How does a small helical protein grip a surface where oily side chains lie among acidic ones? The site on this target, a carrier domain-containing protein from Streptomyces, poses that problem: nonpolar groups tend to hide from water, while charged groups are costly to bury. Every structure and binding effect described here is a computer prediction, with nothing measured in the laboratory.

Target sequence: MTAPPSRTPTSTADQPHISRTWPHIKTPGGTVTDNLAAQSPSTSGDAEAAAEVVRRIWAQVLEVSPDSVDVHHSDFFEMGGYSLLALQAIGRILAEYGVDEVEAVEWEGELLNRLFENATPMTQAEFLAEKGCGTPSAANSTHV

Starting binder: SYLELYERLVEKAREEMGPEGAAQLVESLRFVKRRYGLRRLKEWAKLLLKNEVKYYRKQGRRIGMSDEEIERTLEAIKRIQEFLENN

The two are predicted to dock like this:
């Protein structure tokens, strides 16, 4: 269960500063990849699969229920996110896809910039789909 | 050098926003330095500062800041942006 201190609003309004401390984020356990039936439309599945990954990671980083994250309408910053949390979420998302370290640096910048322009999970999911990342790379690893 | 820019940017952030006010930004800059290296610091810092402006505009009242506190913070961030542009 999420503990209460992950984000705490400031209790005084008179200080020009207040940063929120939050606990160390431990390794999350849940990943789920649901199988979709084969379908005639070919383009929306990649973004939909990526949106599920983004939703779960946002919930972990923001310490909220995944059910409270709407992939089309939730705003990362309205949910208590800020720049460091955004960077942590983006890093976890790209790690889920096993992106090479060099490419990850470039993609993280684009993901951050897009997030600040439109702060929904679908924005990140659409970027991932554009890069061909519908299914996480770790889920595609061969089983030995 | 890129390290000098980093050190000066951290110092500038603390001067303009105070140590507590700059803490999130300084942590983000440290994360960028460690994760992405100093050669990309200026590019990332521009993005981070742009996002700090949006954060305080959208969330300042929700987290209990007065309009005056928000305005002062935005002015401080703008001075940090100007410093970064000149260096």
């Amino acid at each position: 269960m999420t503990a209460p201190p992950s984000r705490t609003p400031t209790s005084t309004a008179d200080q020009p500063h207040i940063s929120r401390t939050w606990p160390h984020i431990k390794t999350p356990g849940g990943t789920v990849t649901d199988n979709l039936a084969a379908q005639s439309p070919s383009t929306s599945g990649d973004a939909e699969a990526a949106a599920e990954v983004v939703r779960r990671i946002w919930a972990q980083v923001l310490e909220v229920s995944p059910d409270s994250v709407d992939v089309h309408h939730s705003d990362f910053f309205e949910m208590g996110g800020y720049s460091l949390l955004a960077l942590q979420a983006i890093g976890r998302i790209l790690a889920e896809y096993g992106v090479d370290e060099v490419e990850a640096v470039e993609w993280e910048g684009e993901l951050l910039n897009r997030l600040f322009e439109n702060a929904t999970p679908m924005t990140q999911a659409e970027f991932l789909a554009e890069k061909g990342c519908g299914t996480p790379s770790a889920a595609n690893s061969t089983h030995v | 050098s890129y390290l000098e820019l980093y050190e000066r940017l951290v110092e500038k952030a603390r001067e303009e926003m105070g140590p507590e006010g700059a803490a999130q930004l300084v942590e983000s800059l440290r994360f960028v330095k460690r994760r992405y290296g100093l050669r990309r610091l200026k590019e990332w810092a521009k993005l981070l500062l742009k996002n700090e402006v949006k954060y305080y505009r959208k969330q300042g009242r929700r987290i209990g800041m007065s309009d005056e506190e928000i305005e002062r913070t935005l002015e401080a961030i703008k001075r940090i942006q100007e410093f970064l542009e000149n260096n």

Each trial mutates the binder and compares it with the reference, the best design up to that point. The starting binder is the first reference.

## Trial 1: Positions 27 and 58

What do E27M in helix 2 and K58R in helix 3 do together? Predicted affinity is about the same, so the reference stays. Methionine rests against target L84, which the glutamate only grazes. The lysine has no steady partner, and the arginine merely brushes target F116 and E117. These additions bring no net benefit.

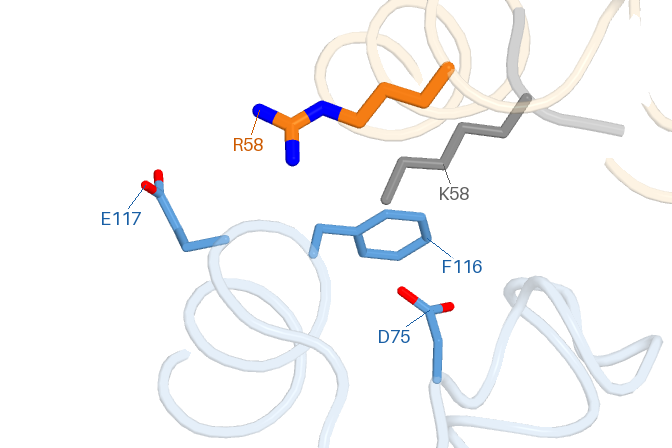
K58R with target D75, F116 and E117; close-ups show the old side chain in gray, the new one in orange and target residues in blue. In every panel, a dashed line is a polar contact in that particular model; the text follows the consensus of the predictions, so the two can differ.

## Trial 2: Positions 31 and 59

How does the binder respond to F31W and Q59P? The pair gives a predicted loss. In helix 2, either ring lies against target L84 and L87, but the binder shifts and its W44 leaves L87. Proline gives up glutamine's faint contact with target F77 and E78 and may distort helix 3. Either mutation could be responsible.

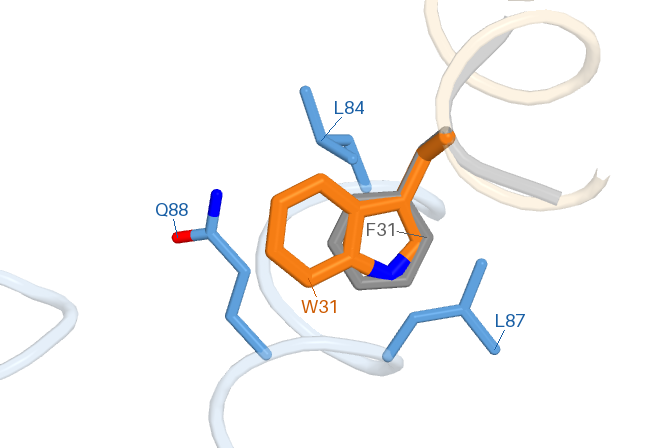
F31W with target L84, L87 and Q88, the old binder overlaid on the new pose.

## Trial 3: Position 24

What follows from Q24I in helix 2? Predicted affinity hardly moves, and the mutation is not kept. Isoleucine retains glutamine's contact with target Y82 and also reaches target R7. Elsewhere, binder S28 gains a hydrogen bond to target S83, while binder N51 leaves target F116. Such exchanges may cancel out.

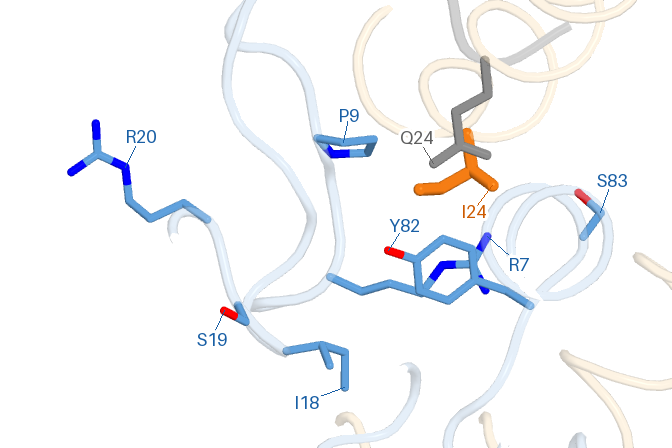
Q24I with nearby target residues, including R7, Y82 and S83.

## Trial 4: Position 51

What does lengthening a helix 3 side chain through N51Q do? Predicted affinity is lower. Asparagine lies against target F116, and glutamine reaches target F77 as well. The extra reach probably places a polar amide between aromatic rings, which offer little to replace its hydrogen bonds with water.

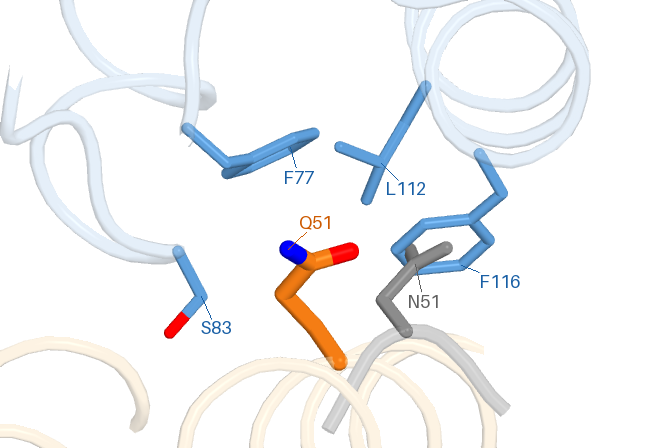
N51Q with target F77, S83, L112 and F116.

## Trial 5: Position 47

How does L47F in helix 3 fare? It brings a predicted loss. Leucine lightly touches target G109, L112 and N113, whereas the variant cannot be placed reliably on the target. A rigid ring may be too bulky beside this target helix, though there are no dependable new contacts to confirm that.

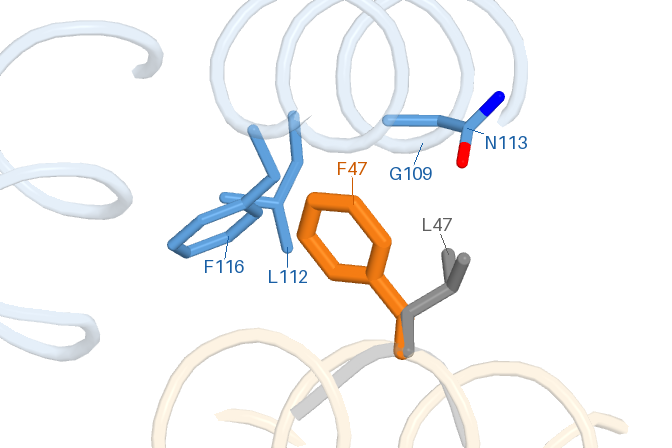
L47F overlaid on the earlier pose, with target G109, L112, N113 and F116.

## Trial 6: Position 51 again

What does swapping an amide for hydrocarbon through N51L do? The result is a large predicted gain, and this variant becomes the reference. Where asparagine meets target F116, leucine nestles among F77, S83, L112 and F116. The binder also shifts, its R35 gaining a salt bridge to target E101 and its E52 a hydrogen bond to the backbone of target S83.

Glutamine also reaches F77, yet fares worse than asparagine. The likely advantage of leucine is therefore its nonpolar character, which matches this largely oily pocket.

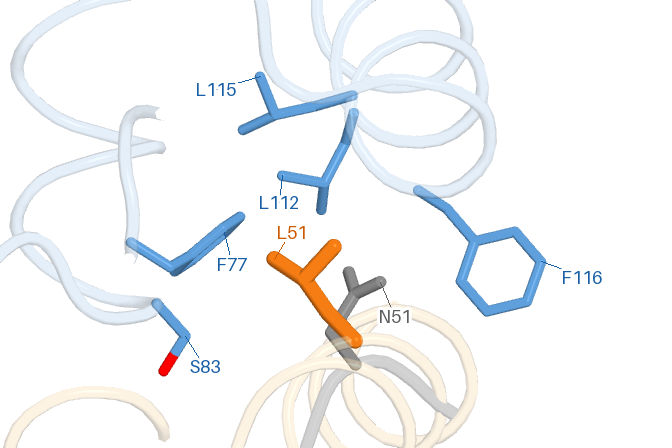
N51L with target F77, S83, L112, L115 and F116.

## Trial 7: Positions 24 and 59

What happens when Q24F and Q59Y introduce aromatic rings? Predicted affinity is much lower. Phenylalanine keeps the contact with target Y82 and adds I18 and W22. Tyrosine trades glutamine's hydrogen bond to the backbone of target G81 for contacts with target D75 and F77. The binder sits in a different pose, so the new contacts may come at the expense of the overall fit.

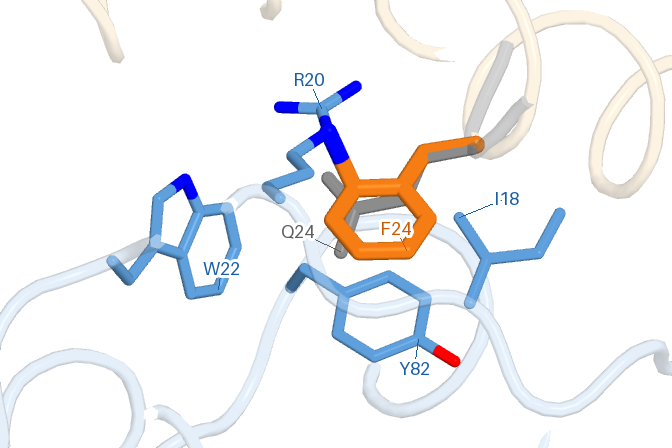
Q24F with target I18, R20, W22 and Y82, the old binder overlaid on the new pose.

## Trial 8: Positions 21 and 36

What is the effect of G21Y with Y36L, both in helix 2? A large predicted loss follows, with no trustworthy placement of the binder. In the reference, binder G21 has no lasting contact, while binder Y36 leans on target V105 and hydrogen-bonds to E108. Leucine cannot make that bond, a plausible cost, but the added bulk at position 21 may also matter.

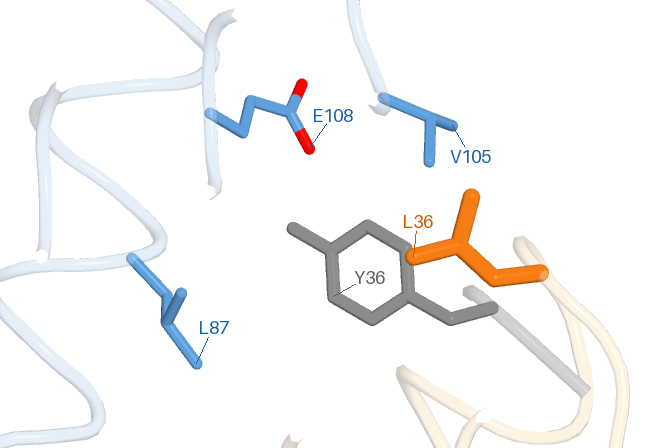
Y36L overlaid on the earlier pose, with target L87, V105 and E108.

## Trial 9: Position 58

What comes of reversing a charge in helix 3 with K58E? Predicted affinity drops. Lysine lies along target D75 and E78 and forms a salt bridge with D75. Glutamate instead puts a negative charge near that aspartate, so attraction probably turns into repulsion.

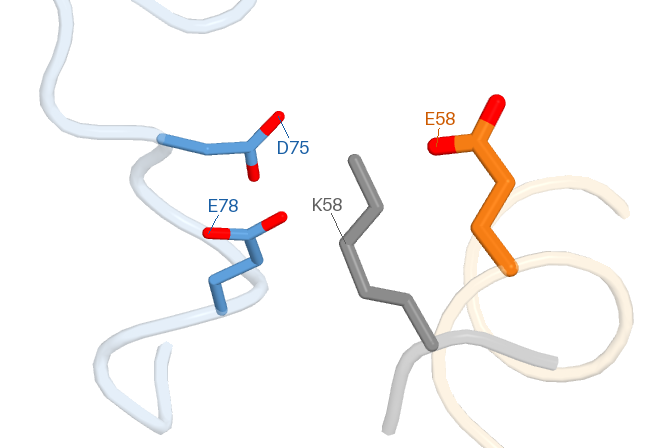
K58E with target D75 and E78.

## Trial 10: Position 35

How does R35E, a charge reversal in helix 2, turn out? It produces a large predicted loss. Arginine forms salt bridges with target E101 and E108, while glutamate finds no stable partner. Because this mutation stands alone, it is good evidence that the acidic patch favors a positive side chain here.

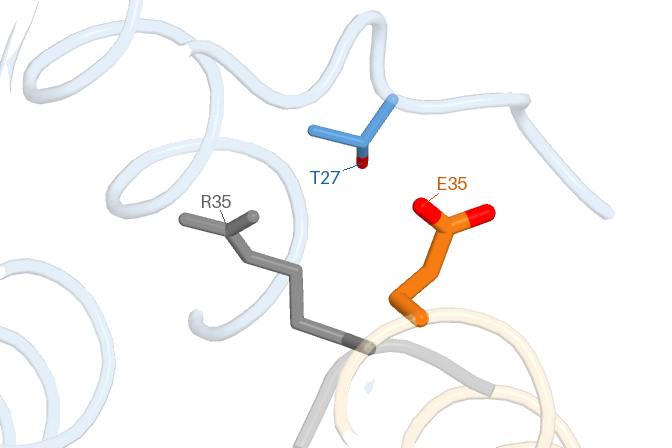
R35E with target T27, the old binder overlaid on the new pose.

## Trial 11: Positions 28 and 52

Where do S28T and E52W leave the design? Its predicted affinity is lower. The glutamate in helix 3 hydrogen-bonds to the side chain and backbone of target S83, which tryptophan only skims. Position 28 makes marginal contact before and after. The lost hydrogen bonds are the likelier cause, although the mutations are not tested separately.

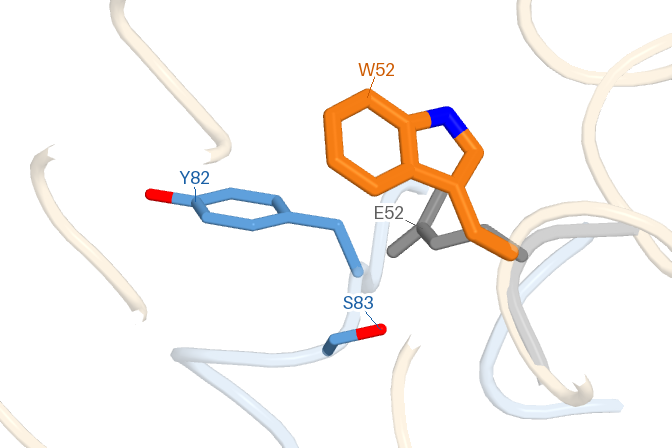
E52W with target Y82 and S83.

## Trial 12: Positions 40 and 56

What do R40M and Y56L do in helix 3? Together they give a predicted loss. Arginine and methionine alike just graze target V105, and position 56 has no steady contact in either form. Binder R35 loses its salt bridge to target E101 as the pose shifts, but the local contacts do not explain the result.

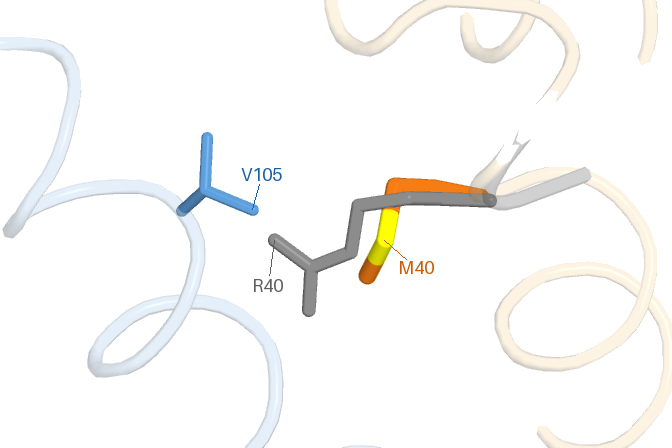
R40M with target V105, the old binder overlaid on the new pose.

## Trial 13: Position 69

How does E69W in helix 4 affect the design? Predicted affinity is essentially unchanged, and the reference stands. Neither glutamate nor tryptophan holds a contact with the target, so the large ring presumably has nothing to contribute.

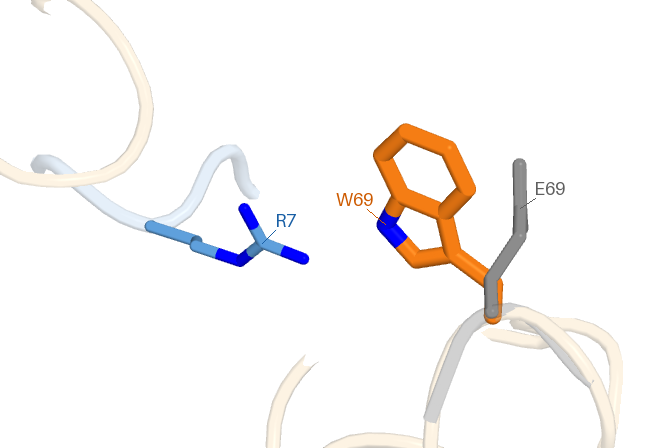
E69W with target R7, the old binder overlaid on the new pose.

## Trial 14: Positions 55 and 72

What results from pairing Y55L with R72Y? Predicted affinity falls sharply. Binder Y55, in helix 3, lies against target F77, F116 and A119 and hydrogen-bonds to the backbone of L115 and F116. Leucine still meets aromatic rings but cannot form those bonds. In helix 4, the new tyrosine reaches target Q15, P16 and I18, where arginine has no steady partner. Either change may draw the binder into a poorer fit.

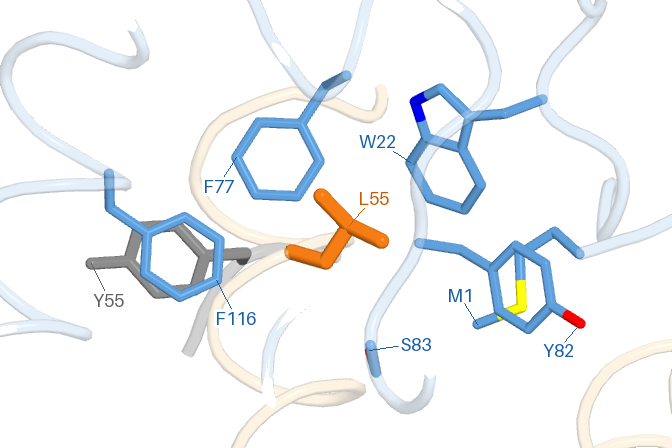
Y55L with target residues including W22, F77, Y82 and F116, the old binder overlaid on the new pose.

## Trial 15: Position 48

What happens with L48P? The predicted loss is large. Leucine rests on target L87, while the proline variant has no reliable bound arrangement. Proline lacks the backbone NH needed for helical hydrogen bonding, so it probably disrupts helix 3, which carries much of the interface.

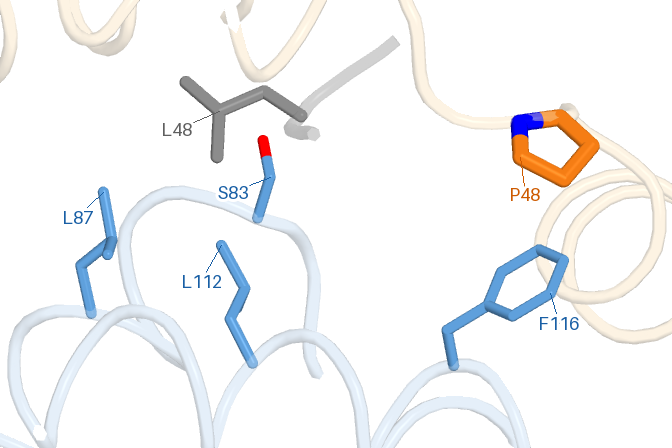
L48P overlaid on the earlier pose, with target S83, L87, L112 and F116.

## Trial 16: Positions 32 and 69

How do V32M and E69I compare with the reference? Predicted affinity is lower. Position 32, in helix 2, has no steady target contact either way, and isoleucine gains one with target D14 that glutamate lacks. These contacts leave the outcome unexplained.

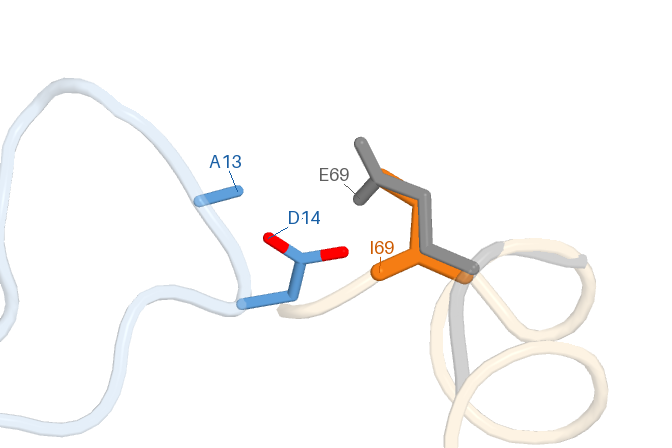
E69I with target A13 and D14, the old binder overlaid on the new pose.

## Trial 17: Position 48 again

What does shortening a side chain through L48V do? It yields a predicted gain and joins N51L in the reference. Leucine's contact with target L87 gives way to valine's with target S83, and binder L51 moves off target L112. The smaller residue may let helix 3 settle more comfortably while preserving its backbone, though the contacts alone do not establish why.

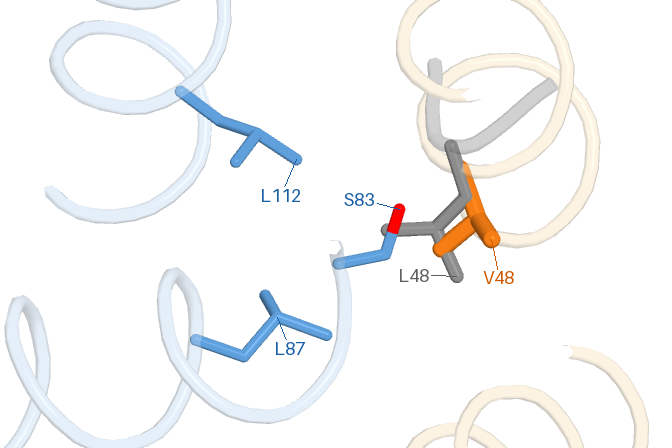
L48V with target S83, L87 and L112.

## Trial 18: Positions 55 and 59

What if Y55L comes with Q59R? The outcome is a large predicted loss. Leucine keeps target F77 but lacks tyrosine's contacts with L115, F116 and A119. Arginine hydrogen-bonds to the backbone of target F77, replacing glutamine's bond to G81. Both variants containing Y55L fare badly, which suggests that the tyrosine matters, but neither isolates it.

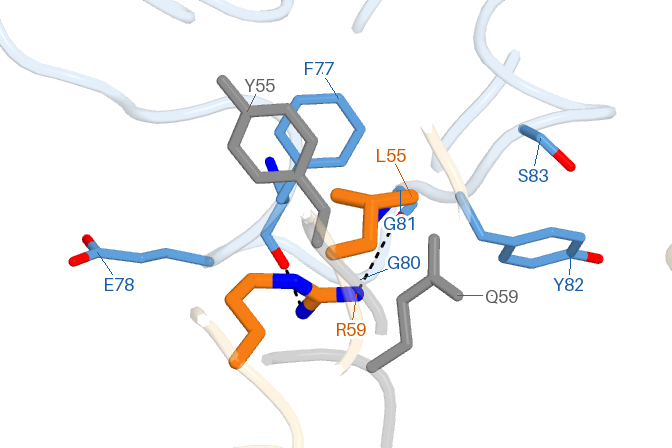
Y55L and Q59R with target F77, E78, G80, G81, Y82 and S83, the old binder overlaid on the new pose.

## Trial 19: Positions 44 and 62

How do W44F and R62K, both in helix 3, fare? Predicted affinity is higher, and both mutations are kept. Phenylalanine retains tryptophan's contacts with target G109 and L112 and exchanges E108 for V105. Arginine lies against target M79 and G80, whereas lysine forms a salt bridge and a backbone hydrogen bond with target E78.

Binder L47 also settles against target G109 and N113, although binder Y55 loses its hydrogen bonds to the target backbone. A better-fitting ring, the new charge pair, or both could account for the gain.

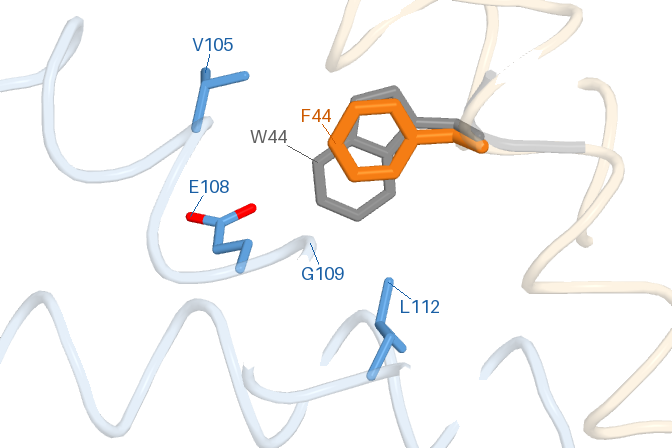
W44F with target V105, E108, G109 and L112, the old binder overlaid on the new pose.

## What this target favors

The best design overall carries W44F, L48V, N51L and R62K. Its predicted affinity is far higher than that of the start, and its interface is modelled with confidence.

Final binder: SYLELYERLVEKAREEMGPEGAAQLVESLRFVKRRYGLRRLKEFAKLVLKLEVKYYRKQGRKIGMSDEEIERTLEAIKRIQEFLENN

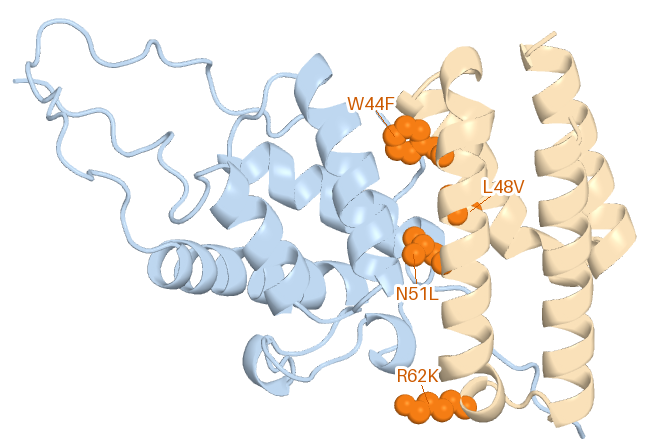
The final complex, with the target in pale blue, the binder in pale orange and side chains that differ from the start as orange spheres.

The predictions favor a nonpolar face of moderate bulk on binder helix 3. The clearest preference is leucine at 51, against target F77 and F116. Valine suits 48, beside target S83, and leucine suits 47, along target G109, L112 and N113. Phenylalanine fits at 44, though its evidence is shared with lysine at 62.

Around this face, they favor positive side chains opposite the target's acids: binder R35 with target E101 and E108, binder K58 with target D75, and binder K62 with target E78. Paired mutations more tentatively support keeping binder E52 and Y36 for hydrogen bonds to target S83 and E108, respectively, and binder Y55, which ends up against target G81 and Y82.

The predictions argue against negative charge at binder positions 35 and 58, an amide at 51, phenylalanine at 47 and proline within helix 3. Extra bulk and extra contacts are no guarantee of a predicted gain: the favored side chains match their patch of the target in size, polarity and charge.